# A nanobody against a MarR family regulator

The chemical problem at this site was to cover greasy and polar surface at once. The target, a MarR family DNA-binding transcriptional regulator from Betaproteobacteria, presented helices on which phenylalanines and leucines lay among charged side chains, next to a loop rich in amides. A binder had to bury the former without leaving polar groups stranded.

Target sequence: MNFLPTLKNLVLTYQSFEQYSAPHIKSMGLTMTQFDVIATLGNQPPMTCKDLGDKTLVTKGTLTGVLERLHDKGIIHRSVNQADARSQMIGLTKKGQQLFEKVFPEHLQHLEKAFGQLSKQDLNELTNALQKLRAVFINQ

Starting nanobody: QVQLQESGGGLVQAGGSLRLSCAASGSITNFYSMGWYRQAPGKQREFVAISTWVRTEYAGSVKGRFTISRDNAKNTVYLQMNSLEPEDTAVYYCNVVYWLWEYWGQGTQVTVSA

Structure prediction before any mutation:
């Protein structure tokens, strides 16, 4: 069974990424899921909760609670969806947009310090390998 | 969704110039990263140039000859290609990144004759 080292390194790599990324985000006053929502909404027109859920990659199953906490902080607003009264539009407030403009470039620069140690070819090969691996699980 | 429209490819003699354009349409603006890749027949897609919020970077083979630029008001990235050589012949692909979402153009052919 030659796949066990692959499984081990998948888990360890994600854990190492989390240990690198999350403390930086926390130092800026956010959880990783809050950052993902803010990064997704930044510089965008308001969008539906469904659209937001589809575009956030780390916030499965708890998006409602994350949005409630961001709303309580004055970072997002909810408005009526004129096209469908059963749904709401979610957007950044002025405070939320200012927060995005502060934290998003800084976190991307933090990530560049790590990922920048790899060549463009290395990153391309890793991306292709991860997509191939992900496809094995999606087709089940 | 984001749709990318590349233009500006074509046939040019060695030593000539071309300017590629890639306009992004859709609801997303202010991409973190806009860039160019190329693929010659029988070869792997290779990096050419990238413009991010932090830096601009070029492949060594094109540095000094190619210039990437952005017009954020038009949501468009450009590649000015000067002093073209036959080995620059390839399909050139536009690439844009919005947070963790990546989009690719269909490609535009650049052919450089001796």
């Amino acid at each position: 069974m030659n796949f066990l080292p692959t499984l081990k390194n998948l888990v360890l790599t994600y854990q190492s990424f989390e240990q690198y990324s999350a403390p930086h985000i926390k130092s800026m006053g956010l959880t990783m899921t809050q950052f993902d929502v803010i990064a997704t909404l930044g510089n965008q027109p308001p969008m539906t909760c469904k659209d937001l859920g589809d575009k956030t990659l780390v916030t499965k199953g708890t998006l409602t609670g994350v949005l409630e906490r961001l709303h309580d902080k004055g970072i997002i607003h909810r408005s009526v969806n004129q096209a469908d009264a059963r749904s709401q539009m979610i957007g950044l407030t002025k405070k939320g947009q200012q927060l995005f403009e502060k934290v998003f470039p800084e976190h991307l620069q933090h990530l560049e310090k790590a990922f920048g140690q790899l060549s463009k070819q290395d990153l391309n090969e890793l991306t292709n390998a991860l997509q191939k691996l992900r496809a094995v699980f999606i087709n089940q | 969704q984001v749709q990318l429209q590349e233009s500006g490819g074509g046939l040019v003699q060695a030593g000539g110039s071309l300017r590629l354009s890639c306009a992004a349409s859709g609801s997303i603006t202010n991409f973190y990263s806009m860039g160019w890749y190329r693929q010659a027949p029988g070869k792997q897609r290779e990096f050419v140039a990238i413009s991010t919020w932090v830096r601009t970077e070029y492949a060594g083979s094109v540095k000094g000859r190619f210039t990437i630029s952005r017009d954020n008001a038009k949501n468009t990235v450009y590649l000015q290609m000067n002093s073209l050589e036959p080995e620059d012949t390839a399909v050139y692909y536009c690439n844009v990144v919005y947070w963790l979402w990546e989009y690719w153009g269909q490609g535009t052919q650049v052919t450089v004759s001796a």

Numbering runs sequentially along each chain, rather than by an antibody scheme. All structures and binding outcomes here were computed, and none was measured in an assay.

## The aromatic contacts and their neighbours

The first candidate, I28Y with Y32K, was computed to bind more weakly than the start. In CDR1, Ile28 had rested against the target's Gln44, while Tyr32 covered target Leu108 and hydrogen-bonded to Glu112. The variant could not be placed reliably, leaving the responsible substitution unknown.

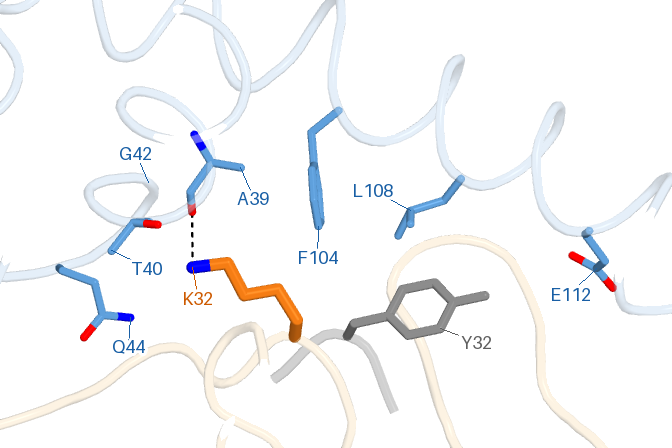
Y32K near target Phe104, Leu108 and Glu112, with the old side chain gray, the new one orange and target residues blue. Throughout, dashed lines are the polar contacts of just the one model drawn; a bond that most other predictions lack is treated as absent in the text.

With E57R and L100M, the binder was predicted to bind about as tightly as before. In CDR3, methionine took over leucine's hydrophobic contact with target Leu57. Binder position 57, in CDR2, went from grazing target Lys120 to grazing Gly116, so the reversed charge probably had little to act on. Neither was kept.

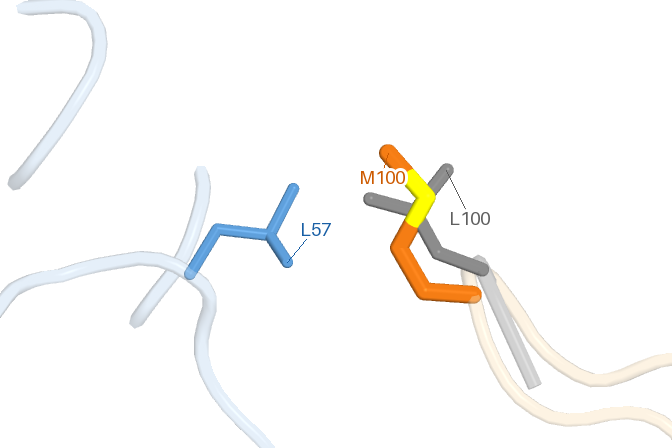
L100M beside target Leu57.

The candidate carrying W99V and W101S was predicted to bind less strongly and had no dependable pose. Binder Trp99 had nestled among the target's Phe35, Ala39, Phe104 and Leu108, hydrogen-bonding to Asp36. Binder Trp101 had lain along target Lys55 and bonded to its backbone. Shrinking both presumably sacrificed much buried surface.

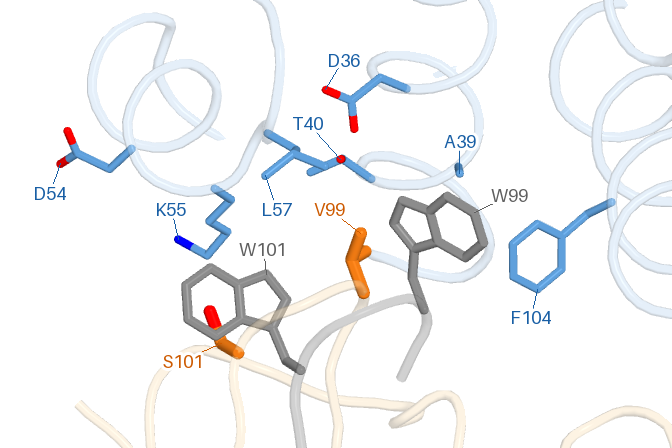
W99V and W101S with target Asp36, Ala39, Lys55 and Phe104.

Y32F with L100P likely loosened the predicted binding, and no convincing placement was found. Phenylalanine lacked the hydroxyl that had reached target Glu112, and proline could have distorted CDR3 where it met target Leu57. The effects could not be separated.

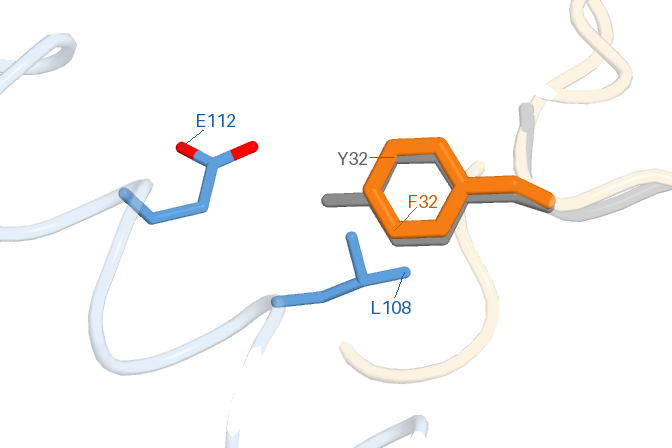
Y32F, laid onto the earlier design's pose, with target Leu108 and Glu112.

Once W99F was made on its own, the predicted grip weakened. The pose was again uncertain, but the cause was a single substitution. Phenylalanine is smaller and has no indole NH to offer target Asp36, suggesting that the pocket needed tryptophan's size, its hydrogen bond, or both.

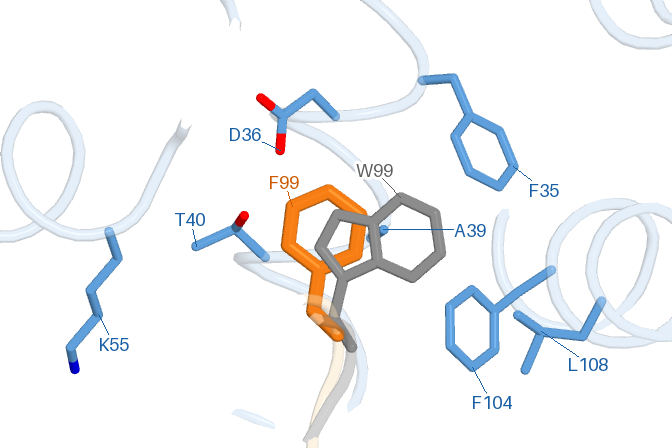
W99F, laid onto the earlier design's pose, among target Phe35, Asp36, Ala39, Phe104 and Leu108.

Computed binding for Y32A with R55E was essentially unaltered. Ala32 lost tyrosine's contacts, and binder position 55 traded a salt bridge with target Glu112 for one with Lys120. The pose shifted, bringing binder Phe31 onto target Phe100 and Phe104, which may have compensated. The start remained the best design so far.

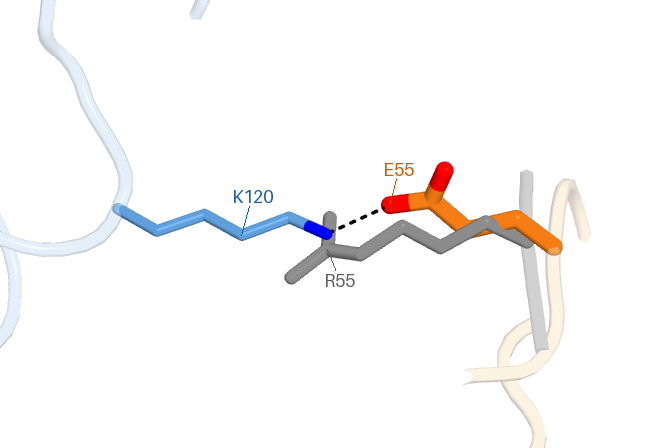
R55E near target Lys120, with the old binder laid onto the new pose.

## CDR1, CDR3 and the target's Gly42 to Pro45 loop

With N30I and W101Q, the binder was predicted to bind more tightly. Position 30 only brushed target Asn43, before and after. Gln101 gave up tryptophan's hold on target Lys55, while binder Tyr98 gained contact with target Phe100. The smaller side chain may have let CDR3 settle differently. Both substitutions were carried forward.

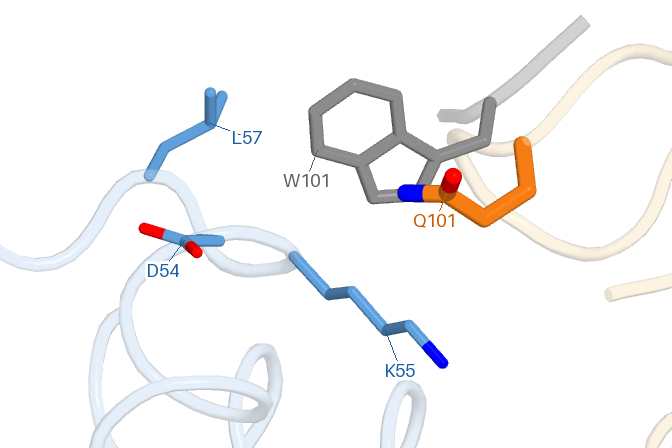
W101Q near target Asp54, Lys55 and Leu57.

The Y32F and L100I candidate was predicted to bind less strongly than this new best, and its placement was unreliable. It removed the hydroxyl bonded to target Glu112 and put a beta-branched residue opposite target Leu57. Either could have mattered.

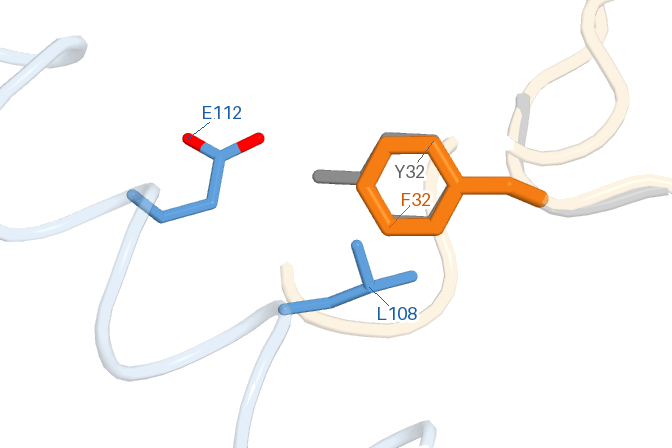
Y32F, laid onto the earlier design's pose, beside target Leu108 and Glu112.

The reversion I30N likely made the modelled binding much tighter, and it was kept. Asn30 itself still only brushed target Asn43, but binder Thr29 now formed a main-chain hydrogen bond with that residue, and binder Tyr98 leaned on it. Asparagine may have favored a suitable CDR1 conformation. With W101Q now the only difference from the start, the net gain belonged to that substitution.

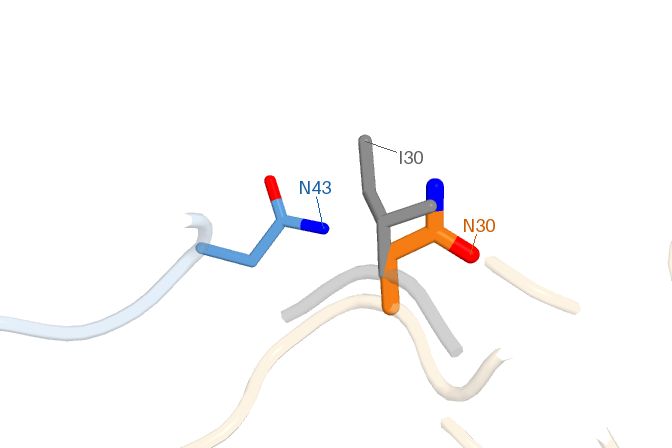
I30N next to target Asn43.

Once Y98F and E102W were made, the predicted grip became far looser. Binder Tyr98 had hydrogen-bonded to the backbone of target Ala39 and Gly42. Phenylalanine could not, and it also lost contact with target Phe104. Position 102 had no lasting contact in either form, so the missing hydroxyl was the likelier cause, though it was not isolated.

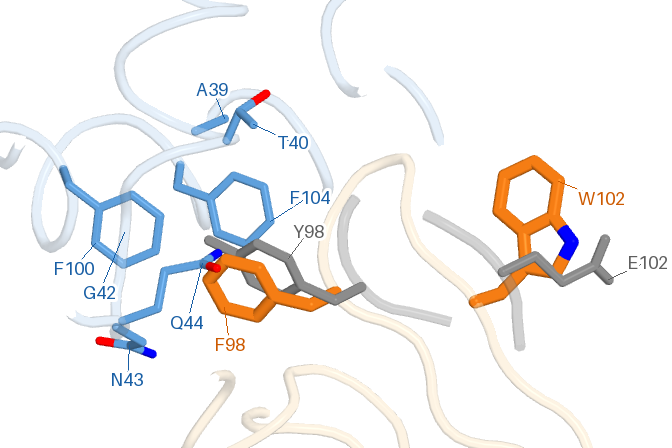
Y98F and E102W, with target Ala39, Gly42, Asn43, Phe100 and Phe104.

For T29A with Y32F, computed binding was much weaker. Phe32 stayed on target Leu108 but lost the bond to Glu112. Ala29 lost the main-chain bond to target Asn43, and binder Ser27 and Ile28 left target Pro45 and Gln44. Since alanine has the same backbone groups as threonine, this suggested a displaced CDR1.

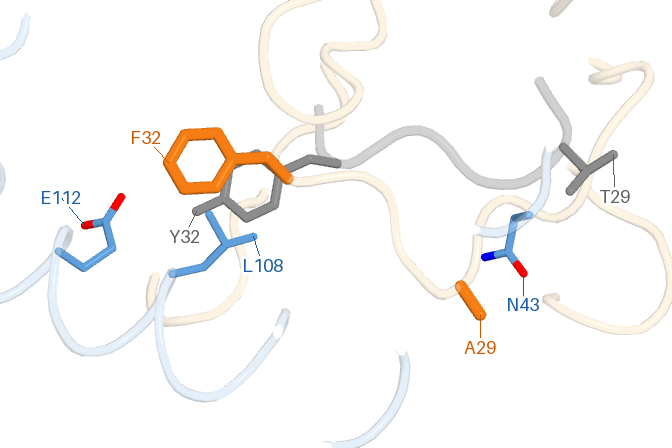
T29A and Y32F with target Asn43, Leu108 and Glu112.

With V97A and Y98H, the binder was predicted to bind more tightly, and the pair entered the best design so far. His98 preserved the bonds to the backbone of target Ala39 and Gly42 and still touched Phe100 and Phe104, consistent with this position needing a polar ring. Position 97 made no lasting contact, though an indirect contribution was possible. Binder Trp53 gained target Phe100, and Tyr32 gained target Phe104 while losing its bond to Glu112, so that bond seemed dispensable here.

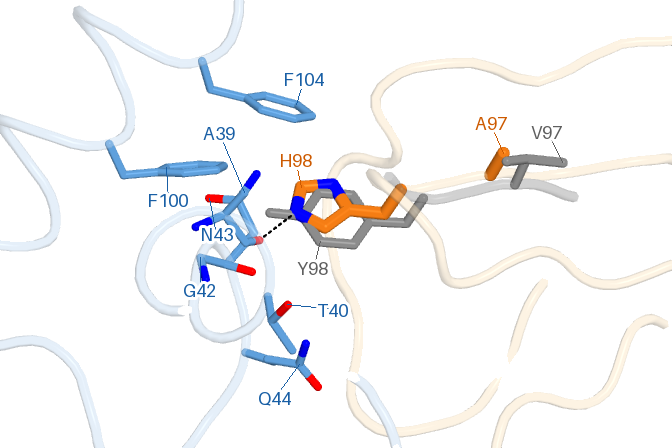
V97A and Y98H, with target Ala39, Gly42, Asn43, Phe100 and Phe104.

The candidate with T29S and N30Y was predicted to bind less strongly. Binder Thr29 and Asn30 had both been hydrogen-bonded to target Asn43, whereas their replacements merely skimmed the loop. Losing a branch at one position and adding a ring at the next may have unsettled CDR1.

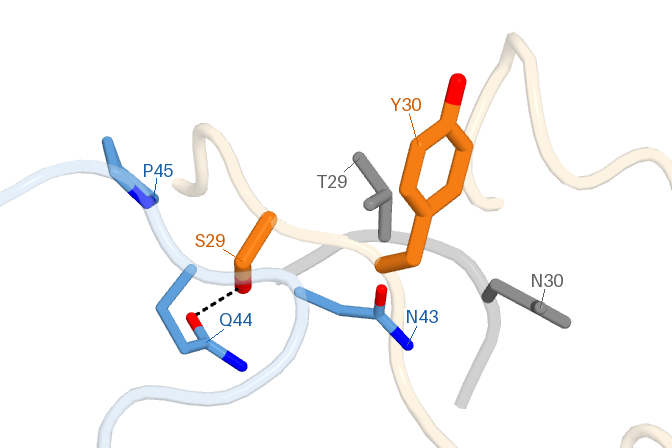
T29S and N30Y beside target Asn43, Gln44 and Pro45.

## CDR2 and the edges of the interface

V54S with E57Q likely left predicted binding on a par with the best design so far. Ser54 gave up valine's contact with target Gln109. Gln57 lost a salt bridge to target Lys120 but also relieved a like-charge approach to target Glu112, and these effects may have cancelled. The pair was not kept.

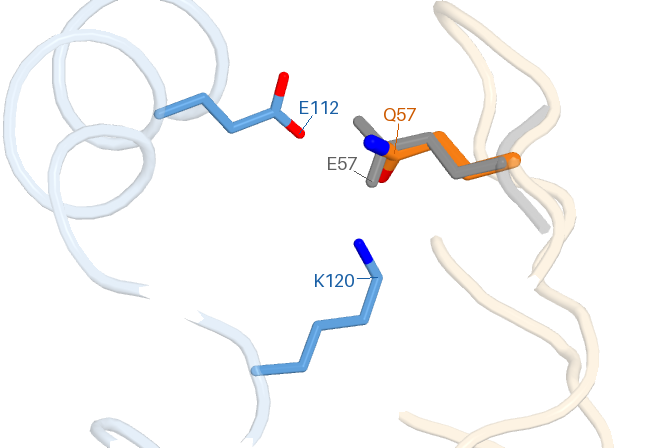
E57Q with target Glu112 and Lys120.

Once E57Q was paired with L100M, the predicted grip was again about the same, and neither was retained. Glutamine replaced the salt bridge to target Lys120 with a hydrogen bond, while methionine once more stood in for leucine against target Leu57.

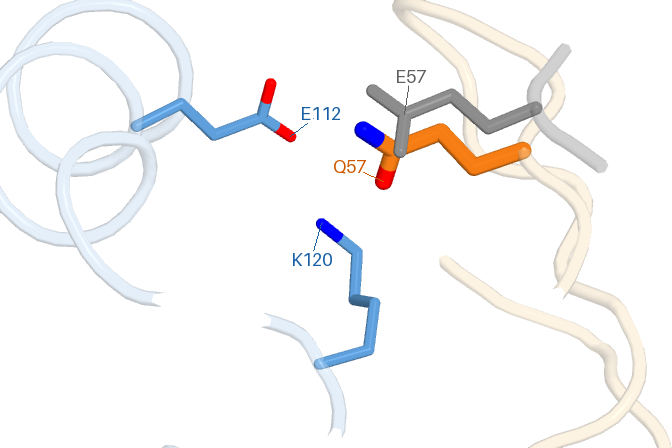
E57Q near target Glu112 and Lys120.

Computed binding for N30E alone was far weaker. Asn30 had bonded to target Asn43 through its backbone, but glutamate made no lasting contact. The main-chain bond from binder Thr29 also vanished, as did the contacts of Ser27 and Ile28. As with isoleucine, the result suggested that asparagine helped to shape CDR1.

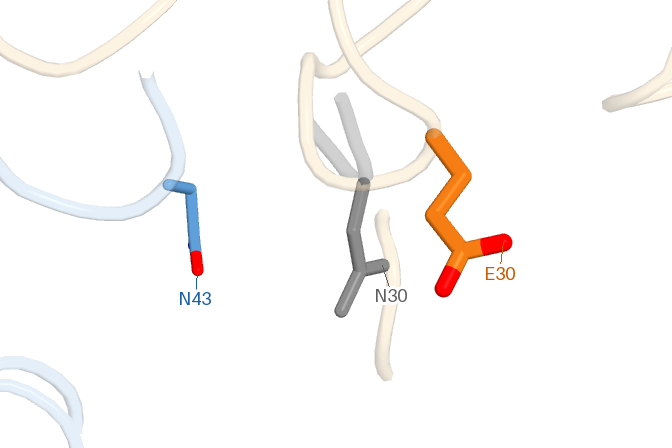
N30E near target Asn43.

With W53Y and Q101W, the binder was predicted to bind less tightly. Tyr53 kept target Phe104 and Pro105 and gained a bond to Asn43, but lost Phe100. Trp101 still lay on target Lys55 but lacked glutamine's bond to the backbone of target Thr40. This agreed with the earlier preference for Gln101, although either substitution could have contributed.

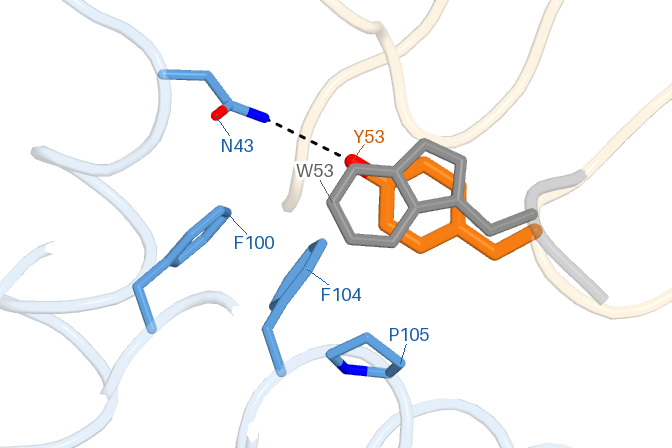
W53Y among target Asn43, Phe100, Phe104 and Pro105.

## What this target wants

The best design overall carried V97A, Y98H and W101Q. It was predicted to bind far more tightly than the start, with a confidently modelled interface.

Final nanobody: QVQLQESGGGLVQAGGSLRLSCAASGSITNFYSMGWYRQAPGKQREFVAISTWVRTEYAGSVKGRFTISRDNAKNTVYLQMNSLEPEDTAVYYCNVAHWLQEYWGQGTQVTVSA

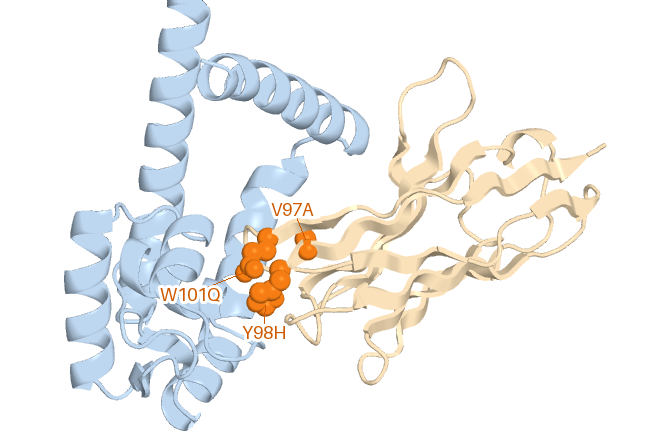
The final complex, with the target pale blue, the binder pale orange and side chains that differ from the start as orange spheres.

The predictions favored tryptophan at binder position 99, filling the target's hydrophobic pocket and bonding to Asp36, with binder Tyr32 and Trp53 covering the adjoining surface around target Phe104. They favored a hydrogen-bonding ring at 98, best as histidine alongside Ala97, and glutamine over tryptophan at 101. In CDR1, Thr29 and Asn30 supported backbone bonding to target Asn43.

Binder positions 54 and 57 looked tolerant, and position 100 accepted leucine or methionine. The clearest things to avoid were phenylalanine at 99 and isoleucine or glutamate at 30. Phenylalanine at 32 or 98 also accompanied weaker predicted binding, though always with a second substitution.